Antibody Fv variants against a bacterial methylthioribose-1-phosphate isomerase

The target was a bacterial methylthioribose-1-phosphate isomerase, an enzyme of methionine salvage, and the sequence used may represent only one domain of it.

Target sequence: MDETRPRNQGSQLTAFELGQNGVPHTIIADNTGGHLMQHGMVDMVIVGSDRTTAQGDVANKIGTYLKAVAAFDNGVPFYAALPTFSIDLKIKDGLREIPIETRGEEEIKYMTGLTCDGRTETILIAPEQSRAVNYGFDVTPAHLVTALITERGICKASEEAIKTLFLNQ

The site comprised a helix end and the following loop from Met37 to Met44, a stretch from Phe72 to Tyr79 that ran from helix through loop into strand, and the strand and loop residues Thr146, Ala147 and Ile154 to Lys156. It offered nonpolar surfaces, exposed backbone groups and the acidic side chain of Asp43. Every structure and binding outcome described here came from prediction, and none from experiment.

Starting Fv: VH: QVQLVQSGAEVKKPGASVKVSCKGSGYPVWIAQIHWVRQAPGQRLEWIGEIISYRDTIKYNQKFKGRVTLTVDISASTAYMELSSLRSEDTAVYYCARGFSFGRLDIWGQGTLVTVSS VL: DVVMTQSPLSLPVTPGEPASISCRSSQSLVNSNGYNVLNWYLQKPGQSPQLLIYGVSNRASGVPDRFSGSGSGTDFTLKISRVEAEDVGVYYCMQSLNSLLTFGQGTKVEIK

The predicted pose of the binder on its target:
Amino acid sequence: MDETRPRNQGSQLTAFELGQNGVPHTIIADNTGGHLMQHGMVDMVIVGSDRTTAQGDVANKIGTYLKAVAAFDNGVPFYAALPTFSIDLKIKDGLREIPIETRGEEEIKYMTGLTCDGRTETILIAPEQSRAVNYGFDVTPAHLVTALITERGICKASEEAIKTLFLNQ
Amino acid sequence: QVQLVQSGAEVKKPGASVKVSCKGSGYPVWIAQIHWVRQAPGQRLEWIGEIISYRDTIKYNQKFKGRVTLTVDISASTAYMELSSLRSEDTAVYYCARGFSFGRLDIWGQGTLVTVSS
Amino acid sequence: DVVMTQSPLSLPVTPGEPASISCRSSQSLVNSNGYNVLNWYLQKPGQSPQLLIYGVSNRASGVPDRFSGSGSGTDFTLKISRVEAEDVGVYYCMQSLNSLLTFGQGTKVEIK
């Protein structure tokens, strides 16, 4: 799993929960996935979705699109696991219609962590005069998504399959 | 548990066709690659082809010269291999297998014996 | 087509002793990313094939550590450090370069 810069939710929260349950895991630096895929070390990629469009475009944590492209290039299946309430049937084309929130540049330029004696510290890790751009999300187009995994079942990332998923309920 | 369950044994005459089914339980067959491999009695494994329905990709071993057709029925979660113009040399056990990148065939069906005799 | 050649074709073994199977390809199995696309399968008597080793040296899930693979390019080896009775069957190497799969002849491992 990735460290998930800049907020480090993967290295901090997810690793803690997996460790508490005795689940084998390894934290990797962001962008390591392509290397692992190139060397046959990955069977599949599974990501979440913050919003999925009616045609199956997936908006998720920044870096998801890069993983999808690397998976596609290496023949690795790429799945998005999501609850059906996150599917927005009023939006079709995610690249054109989903606004991508920018975040403060301080999340890029500063790092916050726990010291060995238990204090929380925030330190500057980039030149003070440098600008940073921080996008929270990106959009993976449907053709890069192998399947959507939902509580209602597994379907293709397509308008027809998504409609069918909702009609059976 | 993920399983691939194949249709039963078949006896065919030369020139006929056979259609072998491969049903996935525990997962939909269309979300992964499906490969077909055969094994004639006492012979090596021989790859027939692959179908990757989520990429609309089908590849065949040229040895079969257009006699083979691979399909997937998404609603039934079932893959099919149809082999036409059967010859006695086509007598073999036919396997379906789930595949991932680099030919990693991790789950295999139980096999379907097809016997071609006059 | 890439031709895969195994040696030996028959390998009688004494339980507890090591076994070694050679696999050679007619061309390099190194893909554009430097990965050797060579896998090993075991077909036990009366069973379907099962994945044993992938990418030359990586054991599939549940495969004991007495199995190891090595090699690169055109020459590959599967080793069993201490053969057990359950290891009998036919071992196949397989290449997947350029999405065309070919298997070796198979090596029948049986107890003496």

Binder residues carry the prefix HC for the heavy chain or LC for the light chain, and residues without a prefix belong to the target. Numbering runs sequentially along each chain and follows no antibody scheme. Each mutant was compared with the parent, meaning the best design up to that point.

In the starting model, CDR-H1 lay against Tyr79, Ala147 and the segment from Ile154 to Lys156, while CDR-H2 reached Phe72 and Thr146. CDR-H3 met the loops bearing Asp43 and Pro77, and CDR-L1 rested on Gln38 to Gly40.

(1) LC Y35S replaced a CDR-L1 tyrosine whose ring lay against His39 and Gly40. The mutant outperformed the starting design in silico and became the parent. The serine formed a hydrogen bond to His39, HC Phe102 gained contact with the same histidine, and HC Tyr54 reached Pro77, although HC Ser101 lost its hydrogen bonds to the backbone of Gly75 and Val76. A small hydroxyl side chain probably suited this polar helix end and may have let neighbouring aromatic rings settle closer.

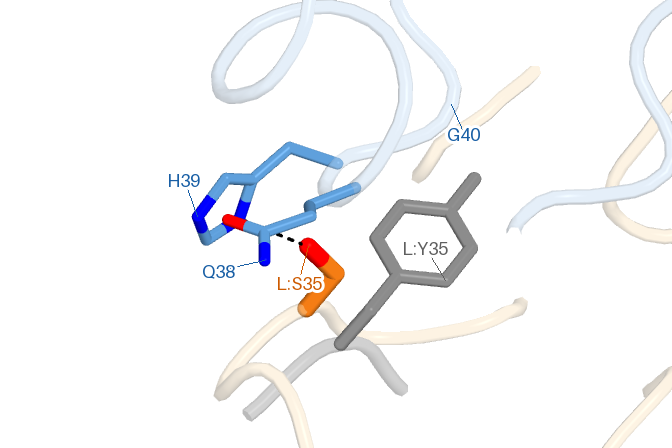
LC Y35S beside Gln38, His39 and Gly40, with the old side chain in gray, the new one in orange and target residues in blue. Only one of the repeated predictions is pictured each time, with dashes for its possible hydrogen bonds; the text goes by what most predictions agree on, which may be fewer bonds.

(2) HC I31A shortened a CDR-H1 residue that touched Tyr79 and also bonded to it through the binder backbone. This mutant underperformed in silico and was set aside. The backbone hydrogen bond survived, but the packing against Tyr79 did not. Elsewhere, HC Phe100 left Pro77 and HC Tyr54 gained a hydrogen bond to the Gly75 backbone. A methyl group was apparently too small to cover the tyrosine ring.

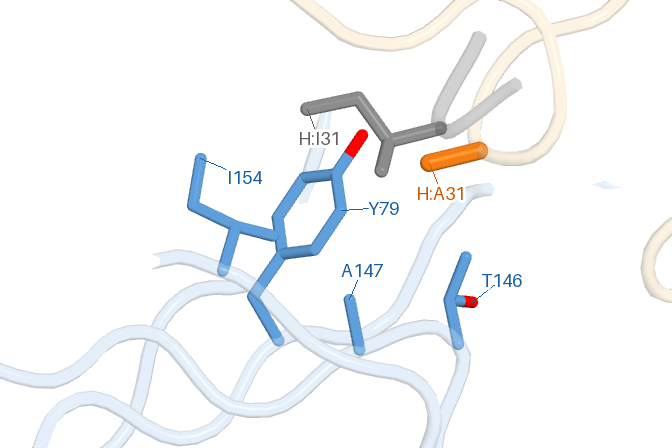
HC I31A with Tyr79, Thr146, Ala147 and Ile154.

(3) HC W30F put a smaller aromatic ring in place of the CDR-H1 tryptophan that spanned Ala147, Ile154, Cys155 and Lys156. In silico it underperformed by a wide margin, and the tryptophan stayed. The complex could not be modelled with confidence, so no new contacts could be assigned. The parent structure suggested that a single ring lacked the area to cover this patch.

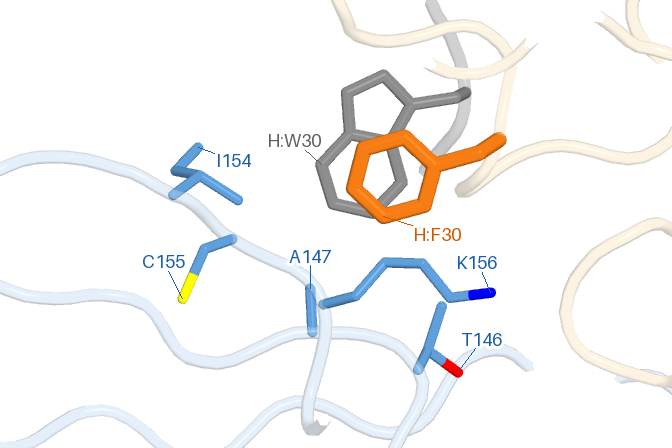
HC W30F with Ala147, Ile154, Cys155 and Lys156.

(4) HC I31Y exchanged the isoleucine resting on Tyr79 for a tyrosine. The mutant underperformed severely in silico and was not kept. No reliable arrangement of the partners emerged. The longer, rigid ring may have been hard to accommodate where a backbone hydrogen bond held the loop close to the target.

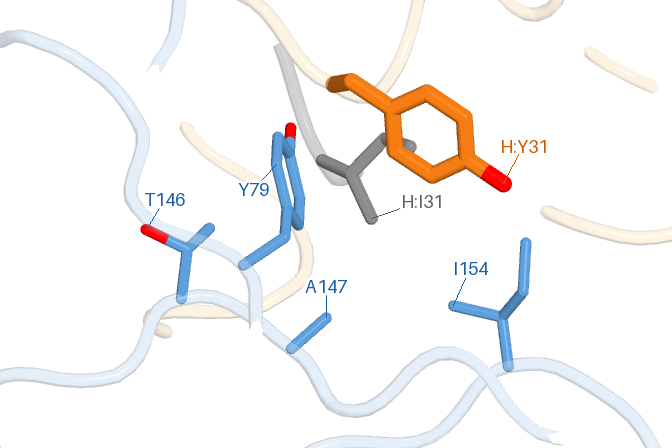
HC I31Y near Tyr79, Thr146, Ala147 and Ile154.

(5) HC F100D introduced a carboxylate into CDR-H3, where the parent's phenylalanine contacted Asp43, Met44 and Pro77. The parent far outperformed this mutant in silico and was retained. The prediction left the binding geometry uncertain. Loss of nonpolar contact was a plausible cause, perhaps compounded by placing a negative charge beside Asp43.

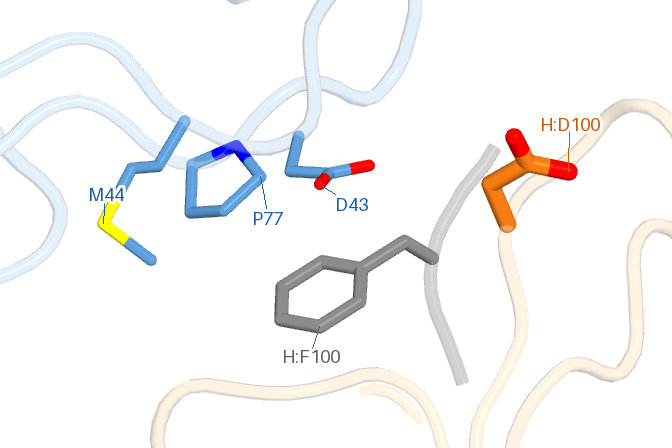
HC F100D with Asp43, Met44 and Pro77.

(6) HC R104K altered the CDR-H3 arginine that lay against Asp43, formed a salt bridge with it and donated a hydrogen bond to the Gly40 backbone. Lysine outperformed arginine in silico and was carried forward together with LC Y35S. It preserved both the packing and the salt bridge at Asp43 but gave up the bond to Gly40. The retained charge could account for lysine being tolerated, but the contacts did not explain the improvement.

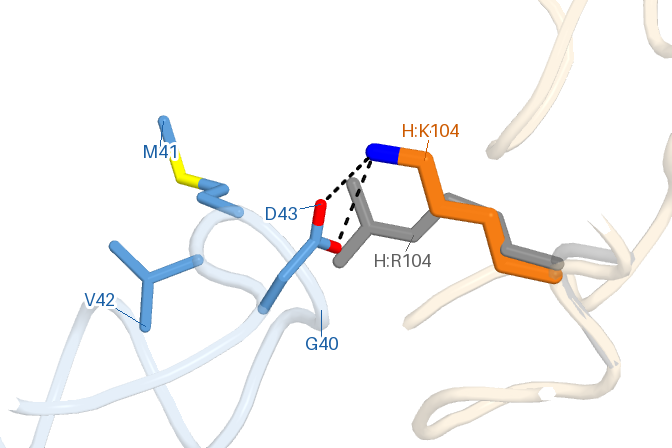
HC R104K beside the target loop from Gly40 to Asp43.

(7) HC W30L substituted a branched aliphatic side chain for the indole covering Ala147 and Ile154 to Lys156. It underperformed greatly in silico and was dropped. As with phenylalanine, the Fv could not be placed confidently. Hydrophobicity alone seemed insufficient here, and the broad, flat shape of tryptophan probably mattered.

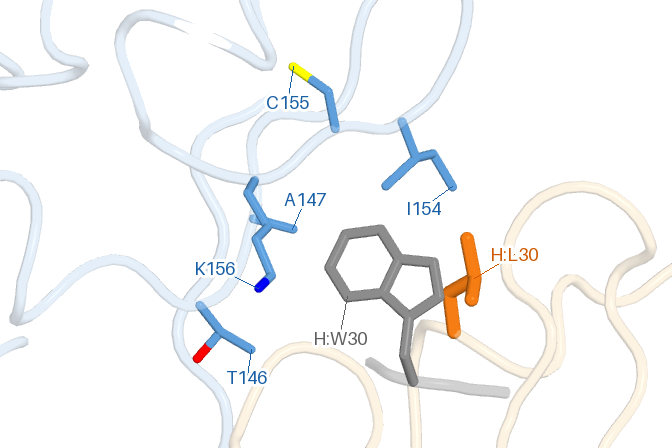
HC W30L facing Ala147 and Ile154 to Lys156.

(8) HC F100S placed a small, neutral residue where the phenyl ring had met Asp43, Met44 and Pro77. The mutant underperformed heavily in silico, leaving the parent unchanged. Serine only grazed Asp43. HC Tyr54 lost Pro77, HC Ser101 lost its bond to the Asn74 backbone, HC Lys104 no longer packed against Asp43, and HC Asp106 came close to the like charge of Asp43. New hydrogen bonds from HC Gln33 to the Gly75 backbone and from HC Lys104 to the Gly40 backbone evidently did not compensate. Since serine and aspartate both fared poorly, the missing ring was the likeliest shared cause.

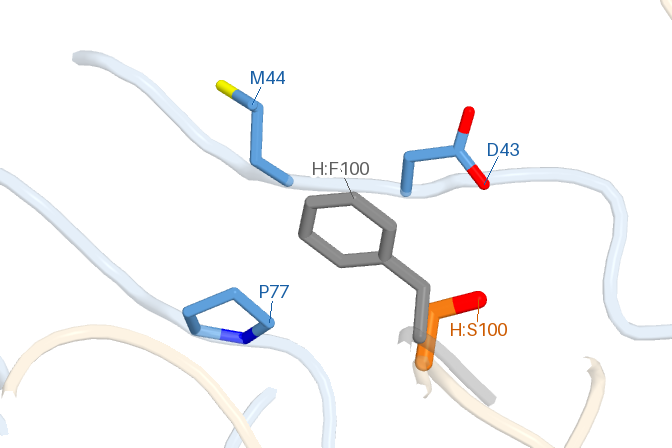
HC F100S near Asp43, Met44 and Pro77.

(9) HC Y54V changed the CDR-H2 tyrosine that touched both Pro77 and Thr146. In silico, valine underperformed by a large margin and was rejected. The model was too uncertain to supply new contacts. A short, branched side chain presumably could not bridge the two target loops as the ring had.

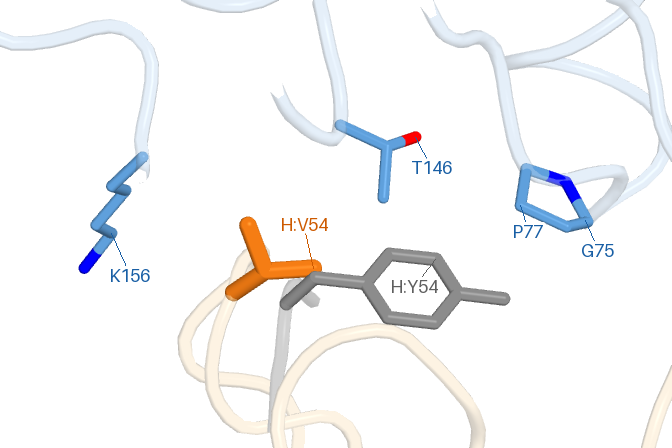
HC Y54V with Gly75, Pro77, Thr146 and Lys156.

(10) LC N33H replaced a CDR-L1 asparagine that leaned on Gln38 and hydrogen bonded to its backbone. The mutant roughly matched the parent in silico, and asparagine was retained. Histidine kept the contact without the hydrogen bond. HC Lys104 traded its packing against Asp43 for a bond to the Gly40 backbone, and HC Ser101 lost its bond to Asn74. The asparagine's hydrogen bond appeared either to contribute little or to be readily offset.

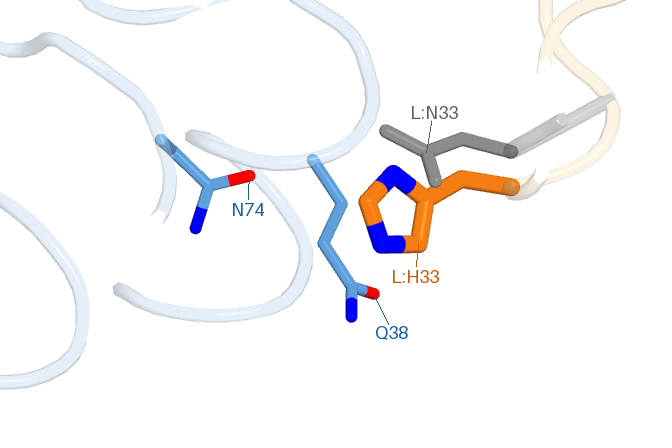
LC N33H with Gln38 and Asn74.

(11) HC R55L removed the charge from a CDR-H2 position where arginine lay along Phe72 and bonded to its backbone. Performance in silico was essentially level, and the mutation was not adopted. Leucine still touched Phe72, and although the arginine's hydrogen bond was gone, HC Tyr54 gained one to the Gly75 backbone. Nonpolar contact with Phe72 may therefore have been the main contribution of this position.

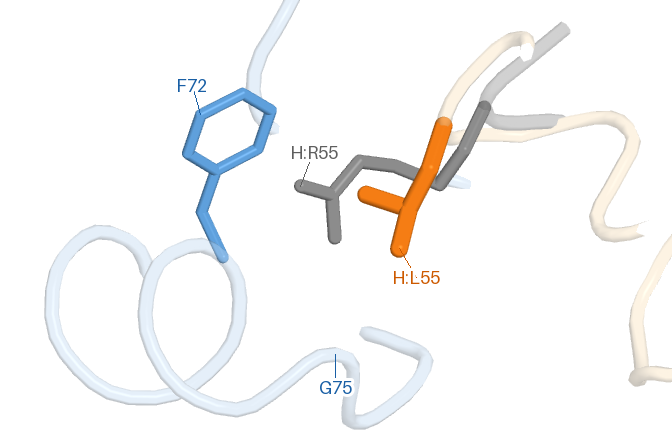
HC R55L beside Phe72 and Gly75.

(12) HC K104N substituted a shorter, neutral amide for the lysine that packed and paired with Asp43. This mutant underperformed sharply in silico, so lysine remained. Asparagine scarcely reached Asp43, the salt bridge disappeared, and HC Ser101 lost its bond to the Asn74 backbone. Taken with the arginine comparison, this suggested a need for a positive charge on a side chain long enough to meet the carboxylate.

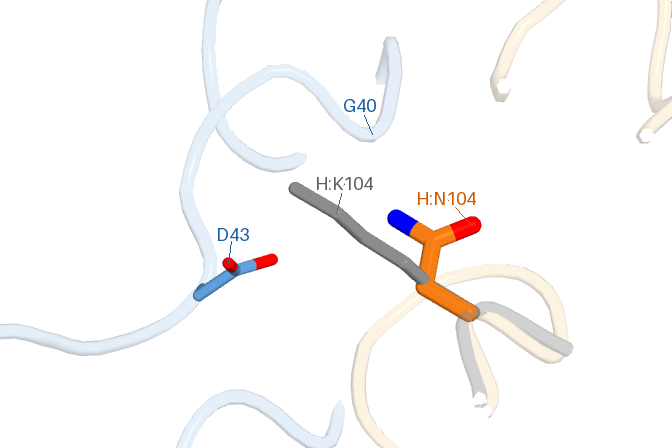
HC K104N with Gly40 and Asp43.

(13) HC I31Y was tried again, now in the parent carrying HC Lys104, where the isoleucine still contacted Tyr79. Once more it underperformed severely in silico and was discarded. The prediction again gave no dependable complex, which suggested that the difficulty lay with the tyrosine itself, whichever basic residue faced Asp43.

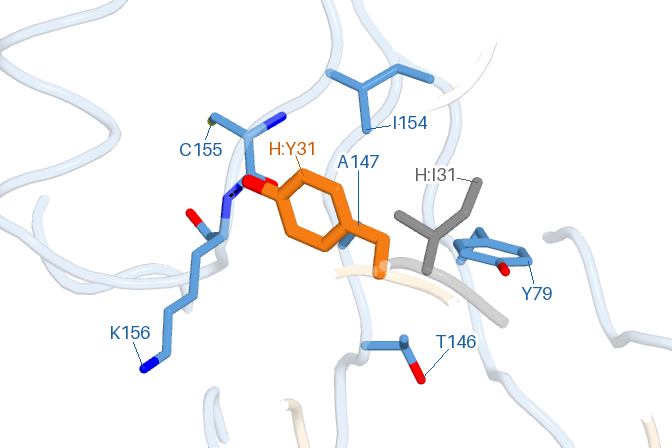
HC I31Y with Tyr79, Thr146, Ala147 and Ile154 to Lys156.

(14) HC I31A was also repeated in this parent, trimming the side chain that lay on Tyr79. It underperformed in silico, less drastically than tyrosine, and isoleucine was kept. Alanine again preserved the backbone hydrogen bond and lost the packing. HC Tyr27 now touched Tyr79 and hydrogen bonded to it, and HC Ile74 reached Lys156, but these contacts apparently could not replace the fit of isoleucine.

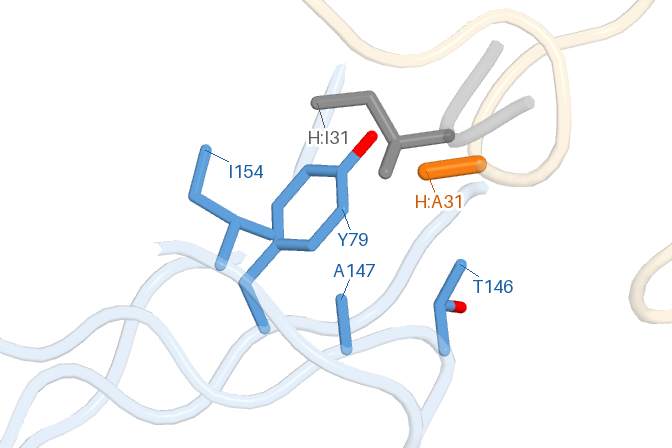
HC I31A beside Tyr79, Thr146, Ala147 and Ile154.

(15) LC Y54F removed the hydroxyl from a framework tyrosine that only brushed Gly40. The mutant outperformed the parent in silico and took its place. Phenylalanine made only marginal contact with Gly40 and Met41, but LC Asn58 in CDR-L2 came to rest against Met41. HC Lys104 gained a hydrogen bond to the Gly40 backbone and kept its salt bridge while losing its packing against Asp43, and HC Ser101 lost its bond to Asn74. The same heavy chain shifts had accompanied LC N33H without benefit, so a closer approach to the nonpolar Met41 was the more plausible, though tentative, explanation.

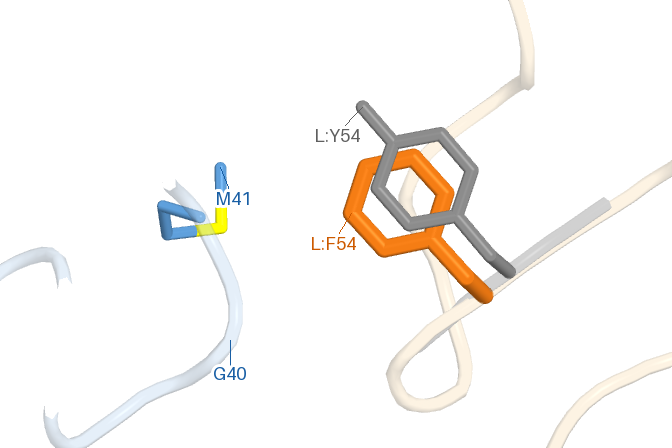
LC Y54F near Gly40 and Met41.

(16) HC W30L was revisited in the parent carrying LC Phe54, where the tryptophan still covered Ala147 and Ile154 to Lys156. Leucine again underperformed greatly in silico and was not retained. This time the complex could be interpreted, and the leucine held no consistent contact with the target. HC Tyr54 and HC Phe100 both lost Pro77, and HC Arg55 lost its bond to the Phe72 backbone. HC Tyr54 met Ala147, HC Asp56 formed a salt bridge with Lys156, and HC Asp106 approached the similarly charged Asp43. Such widespread changes suggested that the tryptophan helped position the whole heavy chain.

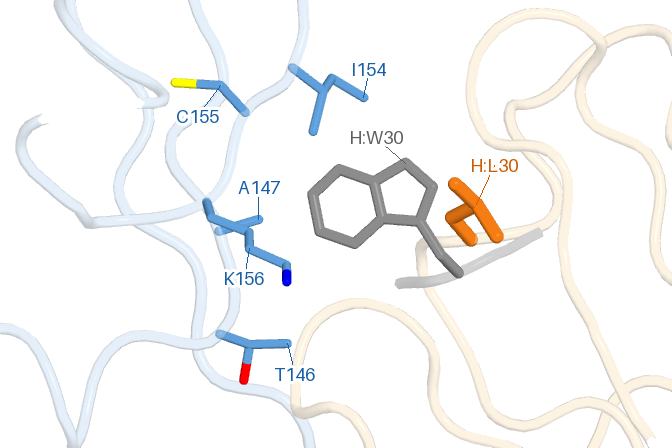
HC W30L with Thr146, Ala147, Ile154, Cys155 and Lys156.

The best design was mutant 15, which combined LC Y35S, HC R104K and LC Y54F. It far outperformed the starting Fv in silico, and its interface was predicted with confidence.

Final Fv: VH: QVQLVQSGAEVKKPGASVKVSCKGSGYPVWIAQIHWVRQAPGQRLEWIGEIISYRDTIKYNQKFKGRVTLTVDISASTAYMELSSLRSEDTAVYYCARGFSFGKLDIWGQGTLVTVSS VL: DVVMTQSPLSLPVTPGEPASISCRSSQSLVNSNGSNVLNWYLQKPGQSPQLLIFGVSNRASGVPDRFSGSGSGTDFTLKISRVEAEDVGVYYCMQSLNSLLTFGQGTKVEIK

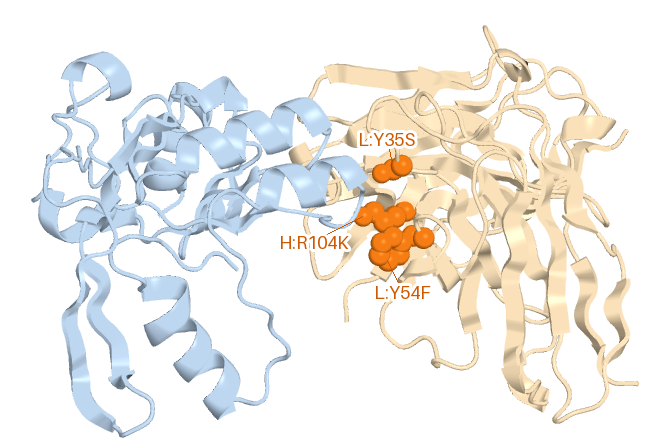
The final complex, with the target in pale blue, the binder in pale orange and the side chains that differ from the start as orange spheres.

Overall, the predictions favored an interface carried by three aromatic residues: HC Trp30 over Ala147 and Ile154 to Lys156, HC Tyr54 between Pro77 and Thr146, and HC Phe100 against Asp43, Met44 and Pro77. They also favored a medium-sized aliphatic residue, HC Ile31, on Tyr79, and a long cation at HC 104 opposite Asp43, with lysine preferred to arginine. On the light chain side, they preferred a small hydrogen-bonding residue at LC 35 beside His39 and phenylalanine over tyrosine at LC 54 near Met41. HC 55 and LC 33 each tolerated a replacement that preserved contact with Phe72 or Gln38, respectively. For predicted binding, the changes to avoid were shrinking any of the three heavy chain aromatics, making HC 100 small and polar or acidic, making HC 31 much smaller or bulkier, and removing the positive charge that faced Asp43.